# Reading a two-helix interface on a DinB superfamily protein

The target was a DinB superfamily protein from an unclassified planctomycete; proteins of this family are typically built around a bundle of four helices. The binder was a small helical protein of 77 residues.

Target sequence: MNAKDVLRADLSRAHMMLKMLLGDLSDEDLLLRAVPGCNHLAWQLGHLIATEHQVGEMIEEGAMPMLPAGFIDQHGDDTASLDDPDAFLSKEAYLELYEKQRETFLGMLDRIEEARLDEPSPERMKRLAPNIGEMFHLMGSHELNHVGQITPVRRKLGKPIVM

Starting binder sequence: SRYLRFARRLQRLHFLLYNGNYEEMLRAIDDPDNAPAIEFLRDIGMPNAEAYLKESDDPDAPEVLRRLREFRGFRRF

The two are predicted to dock like this:
Amino acid sequence: MNAKDVLRADLSRAHMMLKMLLGDLSDEDLLLRAVPGCNHLAWQLGHLIATEHQVGEMIEEGAMPMLPAGFIDQHGDDTASLDDPDAFLSKEAYLELYEKQRETFLGMLDRIEEARLDEPSPERMKRLAPNIGEMFHLMGSHELNHVGQITPVRRKLGKPIVM
Amino acid sequence: SRYLRFARRLQRLHFLLYNGNYEEMLRAIDDPDNAPAIEFLRDIGMPNAEAYLKESDDPDAPEVLRRLREFRGFRRF
């Protein structure tokens, strides 16, 4: 199994876990904060989508699908405290956006030459992802961080912990 | 591969943090093999991690919070 196969498997597994744990949650459930001050899942989904878009654009400028106008700013630090349902999208809308970003991101992984995976990343990414291969890995690890935050929401709702 | 080891360690750290097993979290912070994953958690997940730790009744939560804030990790130079 080569590096691309491992990176693809990790990205795909993380995304499958995300969708599985969100499956029976409503749009209202996405706005629940498991503890005071934490980010709710709607914001987290938008943040994940925005981050993958930006990282994909760092790897290949112009490759990633367009996001709705203002989407990145709508899921930044200044909006993390908002609870208004009208400030966020439905679960279905978030998942549709994420599917398009992820499909394109995996397509980039398929096309990229293996030697490029060892090339240095852009300077702003070097602390978290020193090379291009680690930028692909980072999106899976980043998604798993947020997958880990779905379980406390499910527990608060009295829903089964799906595994 | 190194990607799989990192992912497994990070997944375990997320589990310990978000399910409130802070005694084991302290042991995990002490394990030098977890340093890259701890550094990642600190840099990417810290605002949410702080919220969970501050709201926890677990007597180890304040020390976990302190250790994460002060974590220096492995230097890369």
């Amino acid at each position: 199994m080569n590096a691309k196969d491992v990176l693809r498997a990790d990205l795909s597994r993380a995304h499958m876990m995300l969708k599985m744990l969100l499956g029976d949650l409503s749009d209202e459930d996405l706005l629940l904060r498991a503890v005071p001050g934490c980010n709710h899942l709607a914001w987290q989904l938008g943040h994940l989508i925005a981050t993958e878009h930006q990282v994909g654009e760092m790897i290949e400028e112009g490759a990633m699908p367009m996001l709705p106008a203002g989407f990145i700013d709508q899921h930044g630090d200044d909006t993390a405290s908002l609870d208004d349902p009208d400030a966020f999208l439905s679960k279905e809308a978030y998942l549709e956006l994420y599917e398009k970003q992820r499909e394109t991101f995996l397509g980039m992984l398929d096309r990229i030459e293996e030697a490029r995976l060892d090339e240095p990343s852009p300077e702003r990414m070097k602390r978290l992802a020193p090379n291009i291969g680690e930028m692909f890995h980072l999106m899976g690890s980043h998604e798993l961080n947020h997958v880990g935050q779905i379980t406390p929401v499910r527990r608060k709702l009295g829903k089964p912990i799906v595994m | 591969s190194r990607y799989l080891r990192f992912a497994r360690r990070l997944q375990r750290l997320h589990f310990l943090l978000y399910n409130g097993n802070y005694e084991e979290m302290l042991r995990a912070i002490d394990d030098p093999d977890n340093a890259p994953a701890i550094e990642f958690l600190r840099d990417i997940g810290m605002p949410n991690a702080e919220a969970y730790l501050k709201e926890s009744d677990d007597p180890d939560a304040p020390e976990v919070l302190r250790r994460l804030r002060e974590f220096r990790g492995f230097r890369r130079f």

Both the structures and the outcomes described here came from computation; nothing was measured at the bench.

In the starting model, the binder laid its first and third helices against the target. Helix 1 ran along target helices. Near its beginning, the binder's Tyr3 and Leu4 met the target's Val6, with Tyr3 also reaching Leu7 and His137, while the binder's Arg2 formed a salt bridge with the target's Glu134. Further along, Leu10 met Ser141, His14 met Asn145, and Tyr18 lay against Gly148, Gln149 and Pro152. Helix 3 covered a neighboring strip, where the binder's Phe40, Asp43 and Ile44 faced Leu138, Ser141, Arg127 and Leu128. Its far end, with Asn48, Ala51, Tyr52 and Glu55, sat over the target loop from Ala34 to Asn39.

Each mutant below was compared with the template, meaning the best design up to that point.

## Mid-helix 1 and the acidic edge of helix 3

The first mutant carried the swap L10M. In the template, the binder's Leu10 packed against the target's Ser141 from the middle of helix 1. Predicted affinity was essentially unchanged, and the template stayed in place. Met10 kept no steady contact with the target. Both side chains are nonpolar and similar in size, which may be why losing a modest contact cost so little.

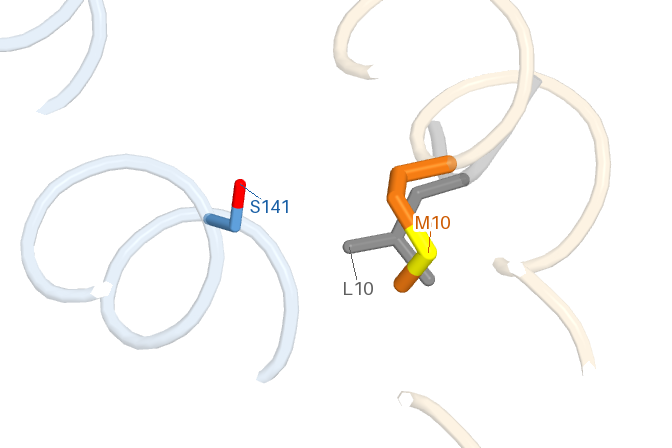
L10M in close-up, with the old side chain in gray, the new one in orange and the target's Ser141 in blue. Here and below, any dashes link polar atoms that lie close in one sampled model; the text goes by what most predictions agree on, which may be fewer bonds.

Next came D43E on helix 3. The binder's Asp43 packed against the target's Arg127 and formed a salt bridge with it. This mutant ranked level with the template, which was kept. Glu43 held the same salt bridge and also touched the target's Leu128. The preserved negative charge opposite an arginine probably explains the even result.

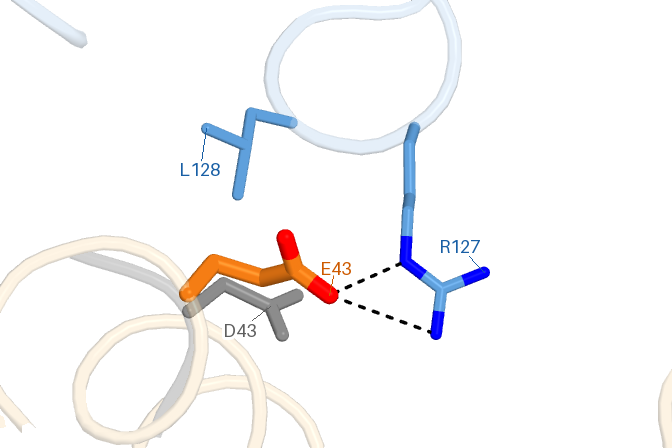
D43E in close-up, shown with the target's Arg127 and Leu128.

## The N-terminal end of helix 1

S1D changed the loop residue just ahead of helix 1, where the binder's Ser1 only grazed the target's Val6. Predicted affinity barely moved, so the template was retained. Asp1 packed more fully on Val6. Elsewhere, the binder's Phe15 gained a contact with the target's Met163, while Asn48 lost its packing on Asn39. An acid gains little from a nonpolar valine, which may be why the extra contact brought no clear benefit.

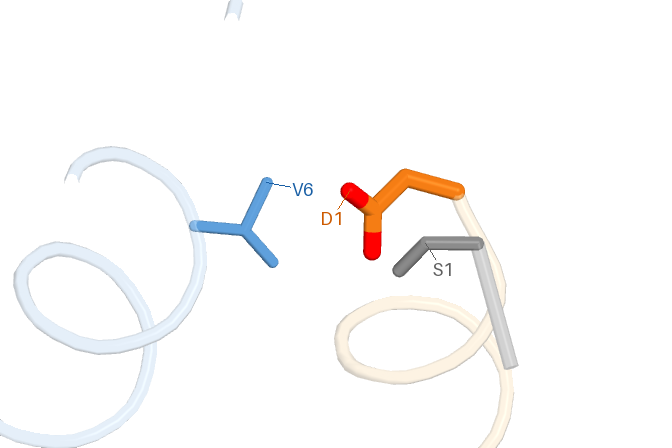
S1D in close-up, shown with the target's Val6.

The swap Y3R replaced an aromatic residue that packed on the target's Val6, Leu7 and His137. The mutant came out about equal to the template, and the template went forward unchanged. Arg3 still packed on His137 and formed a salt bridge with the target's Glu134, but the contacts with Val6 and Leu7 were gone. A plausible reading is that the new charge pairing offset the lost nonpolar packing.

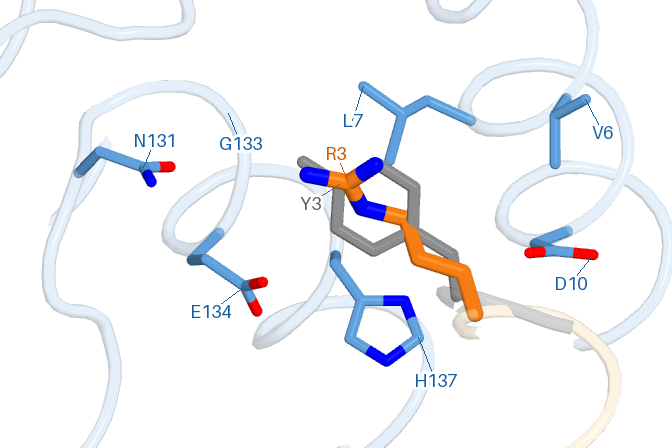
Y3R in close-up, shown with target residues including Val6, Leu7, Glu134 and His137.

## The central face of helix 1 and its helix 3 neighbor

Q11K placed a positive charge on helix 1 where the binder's Gln11 had brushed the target's Met17. Predicted affinity fell, and the swap was dropped. The model could not place Lys11 with confidence, so its contacts say little about the cause. A charged lysine near a nonpolar methionine may simply have had no good partner.

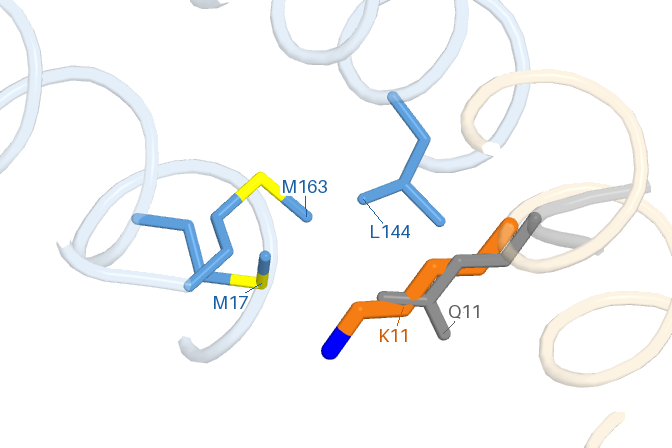
Q11K in close-up, shown with the target's Met17, Leu144 and Met163.

F40Y added a hydroxyl to a helix 3 ring that packed on the target's Leu138 and Ser141. The mutant ranked about the same, leaving the template as it was. Tyr40 kept Leu138, exchanged Ser141 for His142, and made a hydrogen bond to the backbone of His142. The binder's Tyr3 also picked up packing on Gly133 and a hydrogen bond from its own backbone to His137. Keeping the aromatic ring likely preserved most of what this position supplied.

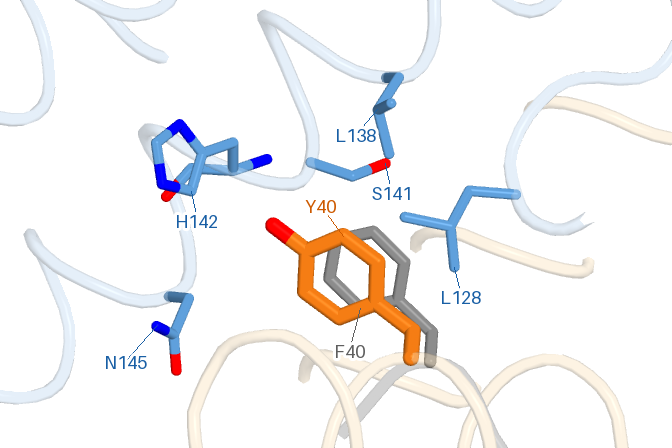
F40Y in close-up, shown with target residues including Leu138, Ser141 and His142.

H14F acted near the center of helix 1, where the binder's His14 packed on the target's Asn145 and made a hydrogen bond to it. Predicted affinity rose by a large margin, and this mutant became the new template. Phe14 kept its packing on Asn145 and added Leu144, giving up the hydrogen bond. Around it, the binder's Leu4 now packed on Asp10, Gln11 packed on Leu144, and Tyr18 gained a hydrogen bond to Asn145. The likely reason is that a nonpolar ring suits Leu144 better than a polar histidine does.

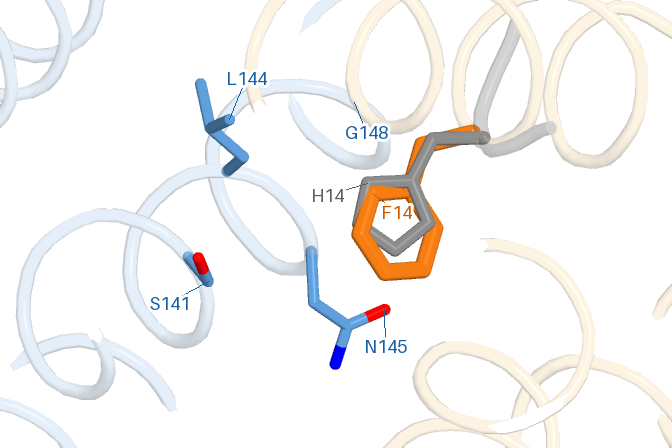
H14F in close-up, shown with the target's Ser141, Leu144, Asn145 and Gly148.

With Phe14 in place, Y18F removed a single hydroxyl further along helix 1. The binder's Tyr18 made hydrogen bonds to the target's Asn145 and Gln149 and packed on both, as well as on Gly148 and Pro152. Predicted affinity dropped sharply, and the template was kept. Phe18 still packed on Gly148 and Gln149, but both hydrogen bonds and the contacts with Asn145 and Pro152 were missing. The binder's Leu4 lost Asp10, and its Arg75 came near the target's Arg127, a pairing of like charges. The lost hydroxyl, which had served two polar neighbors, is the simplest explanation.

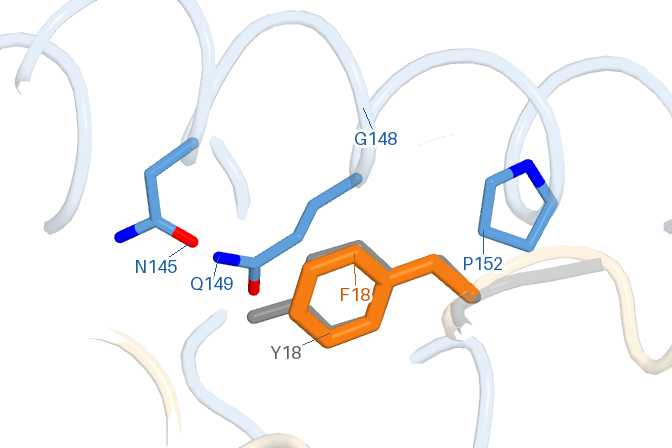
Y18F in close-up, shown with the target's Asn145, Gly148, Gln149 and Pro152.

## The small residue at position 7

A7L enlarged a small side chain on helix 1. The binder's Ala7 came close to the target's Asp10, Arg13 and Leu144 without packing firmly on any of them. This mutant ranked far worse, and the template did not change. Leu7 packed on Asp10 and His137, yet nearby contacts disappeared: Ser1 with Val6, Tyr3 with Leu7 of the target, and Leu4 with Asp10. The larger side chain probably crowded its surroundings, and it offered nothing polar to Asp10 or His137.

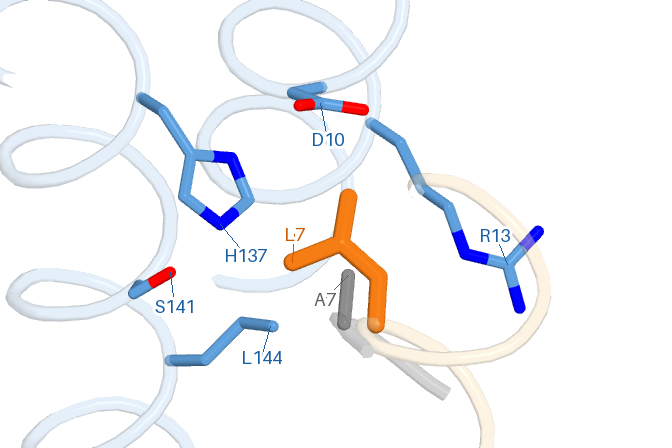
A7L in close-up, shown with the target's Asp10, Arg13, His137, Ser141 and Leu144.

A7S tried a different residue at the same spot, again replacing the lightly touching Ala7. Predicted affinity was plainly higher, and the mutant took over as the template. Ser7 formed hydrogen bonds with the target's Asp10 and His137. The binder's Tyr3 gained a hydrogen bond from its backbone to His137, while Asn48 lost one of its hydrogen bonds with Asn39. A small hydroxyl seems to fit here because it can meet polar neighbors without adding much bulk.

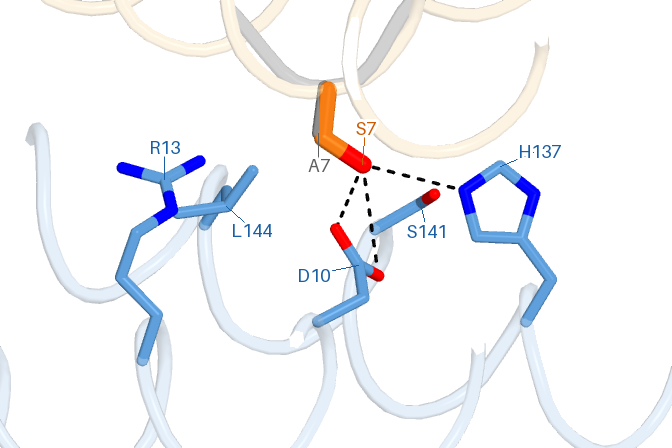
A7S in close-up, shown with the target's Asp10, Arg13, His137, Ser141 and Leu144.

## Over the target loop, and back to mid-helix 1

Y52Q turned to the end of helix 3, where the binder's Tyr52 packed on the target's Ala34, Val35, Cys38 and Pro152. The mutant ranked worse, so Tyr52 remained in the template. Gln52 touched only Val35 and Pro152. Asn48 gained a hydrogen bond to Asn39, but the binder's Ile44 lost its packing on His142. Replacing a broad aromatic ring with a smaller polar side chain probably gave up useful cover over this largely nonpolar patch.

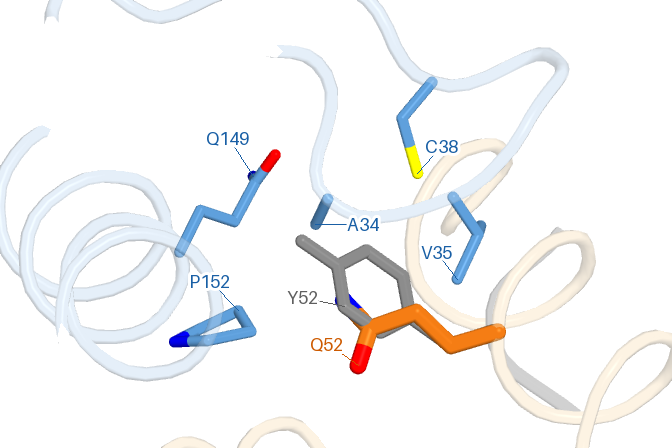
Y52Q in close-up, shown with the target's Ala34, Val35, Cys38, Gln149 and Pro152.

L10N returned to the position facing the target's Ser141, this time putting a polar amide where the binder's Leu10 had packed. Predicted affinity fell steeply, and the template was left intact. Asn10 made only slight contact with Ser141. Leu4 lost Asp10, although Ala51 gained packing on Gly37. Since methionine had been tolerated here in the earlier template, the likelier problem is the polarity of asparagine rather than the weaker contact with Ser141 alone.

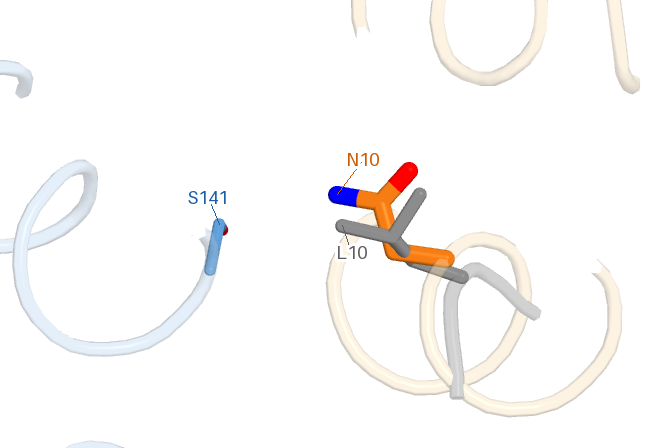
L10N in close-up, shown with the target's Ser141.

## The far end of helix 1

F15I replaced an aromatic side chain with a branched, nonpolar one. The binder's Phe15 packed on the target's Met163. The mutant ranked worse, and Phe15 was kept. Ile15 packed on Met163 as well, so the listed contacts do not account for the drop. The smaller side chain may have covered the methionine less fully, but that remains a guess.

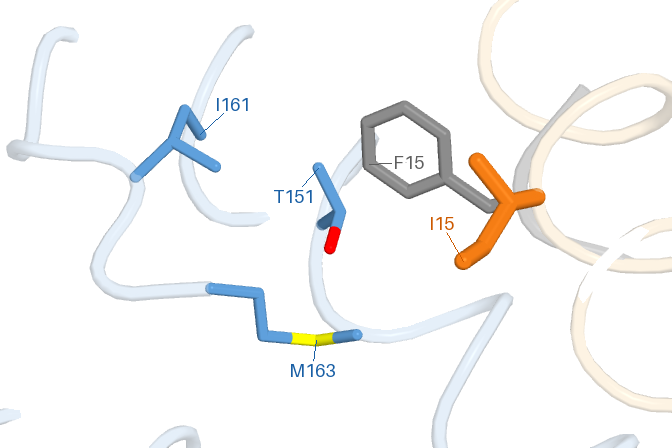
F15I in close-up, shown with the target's Thr151, Ile161 and Met163.

Y18S revisited the tyrosine that hydrogen-bonded to the target's Asn145 and Gln149 while packing on them, Gly148 and Pro152. Predicted affinity was again much lower, and the template stood. Ser18 packed only on Pro152, with its backbone making a hydrogen bond to Arg155. Near the start of the helix, Arg2 gained a salt bridge with Asp118 and Tyr3 gained Gly133 and Glu134, while Ser1 and Tyr3 lost Val6 and Leu4 lost Asp10. Serine has a hydroxyl but no ring, so the loss of aromatic bulk is the probable cause.

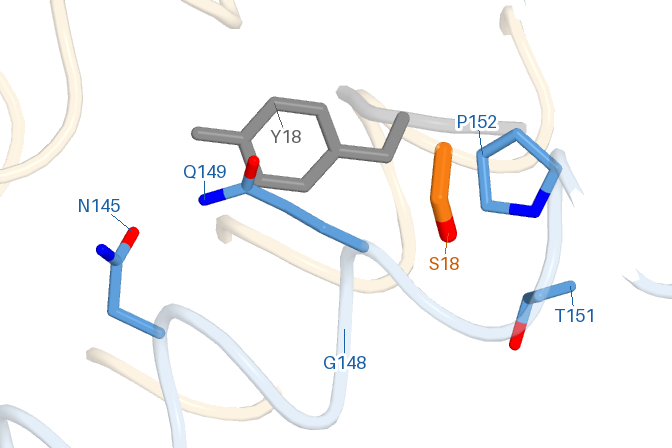
Y18S in close-up, shown with the target's Asn145, Gly148, Gln149, Thr151 and Pro152.

## The polar positions, Asn48 and Asn19

N48D brought a negative charge to helix 3. The binder's Asn48 packed on the target's Cys38 and Gln149 and made a hydrogen bond to the backbone of Asn39. The ranking hardly shifted, and the template was retained. Asp48 gave up Cys38 and Asn39 but formed hydrogen bonds to Asn145 and Gln149, still packing on the latter. Nearby, Asn19 packed on Arg155 and Tyr52 on Gln149. One set of polar contacts seems to have stood in for another.

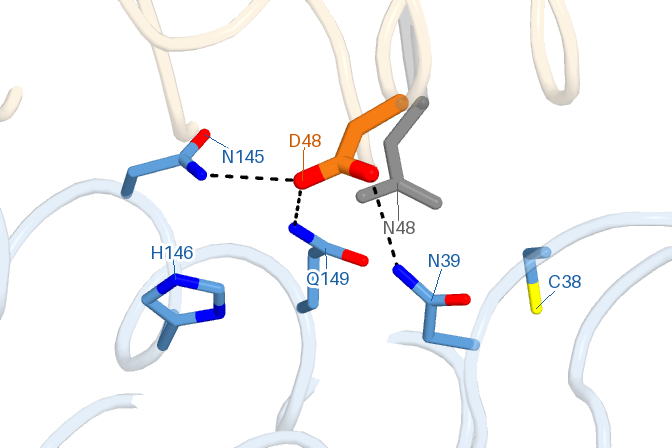
N48D in close-up, shown with the target's Cys38, Asn39, Asn145, His146 and Gln149.

N19V put a nonpolar side chain near the end of helix 1, where the binder's Asn19 had made hydrogen bonds to the target's Thr151 and Arg155. Predicted affinity was about equal, and the template was not replaced. Val19 packed on Thr151, and its backbone made a hydrogen bond to Arg155. Contacts from Asn48 to Cys38 and the Asn39 backbone were lost, as was Ala51 packing on Cys38. The retained links to Thr151 and Arg155 may have softened the change.

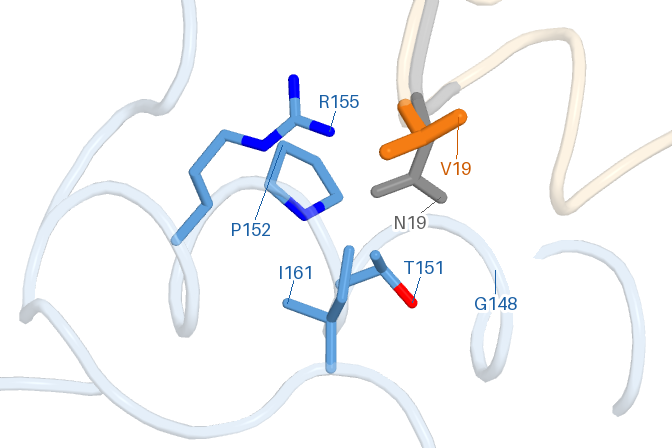
N19V in close-up, shown with the target's Gly148, Thr151, Pro152, Arg155 and Ile161.

## The best design and what this target wants

The best design was the template carrying H14F and A7S together. It ranked far better than the starting design, and its interface was modelled with confidence.

Final binder sequence: SRYLRFSRRLQRLFFLLYNGNYEEMLRAIDDPDNAPAIEFLRDIGMPNAEAYLKESDDPDAPEVLRRLREFRGFRRF

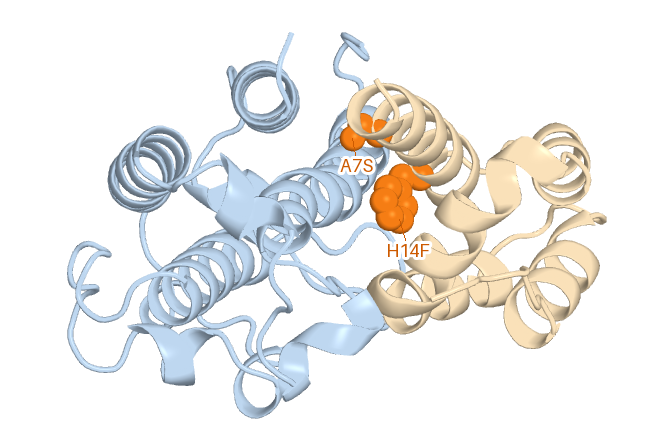
The whole final complex, with the target in pale blue, the binder in pale orange and the side chains that differ from the start as orange spheres.

The predictions favored a binder whose helix 1 carries most of the decisive positions. Position 14 wanted a nonpolar aromatic side chain against the target's Leu144 and Asn145. Position 18 wanted a complete tyrosine: phenylalanine lacked the hydroxyl, serine lacked the ring, and both ranked far worse. Position 7 favored a small hydroxyl-bearing residue beside Asp10 and His137, and bulky leucine was best avoided.

Position 10 favored a nonpolar side chain; methionine was tolerated, though in an earlier template, whereas asparagine was strongly disfavored. Phenylalanine was preferred to isoleucine at position 15, for reasons the contacts leave open. On helix 3, tyrosine at position 52 suited the loop around Val35 and Cys38 better than glutamine did, and lysine at position 11 was best avoided.

Other positions were more forgiving. Position 43 accepted either acid, position 40 either of two aromatic residues, and positions 1, 3, 19 and 48 each accepted the one replacement tried. For this target, the models favored nonpolar and aromatic cover along helix 1, with hydroxyls placed where polar target residues can meet them.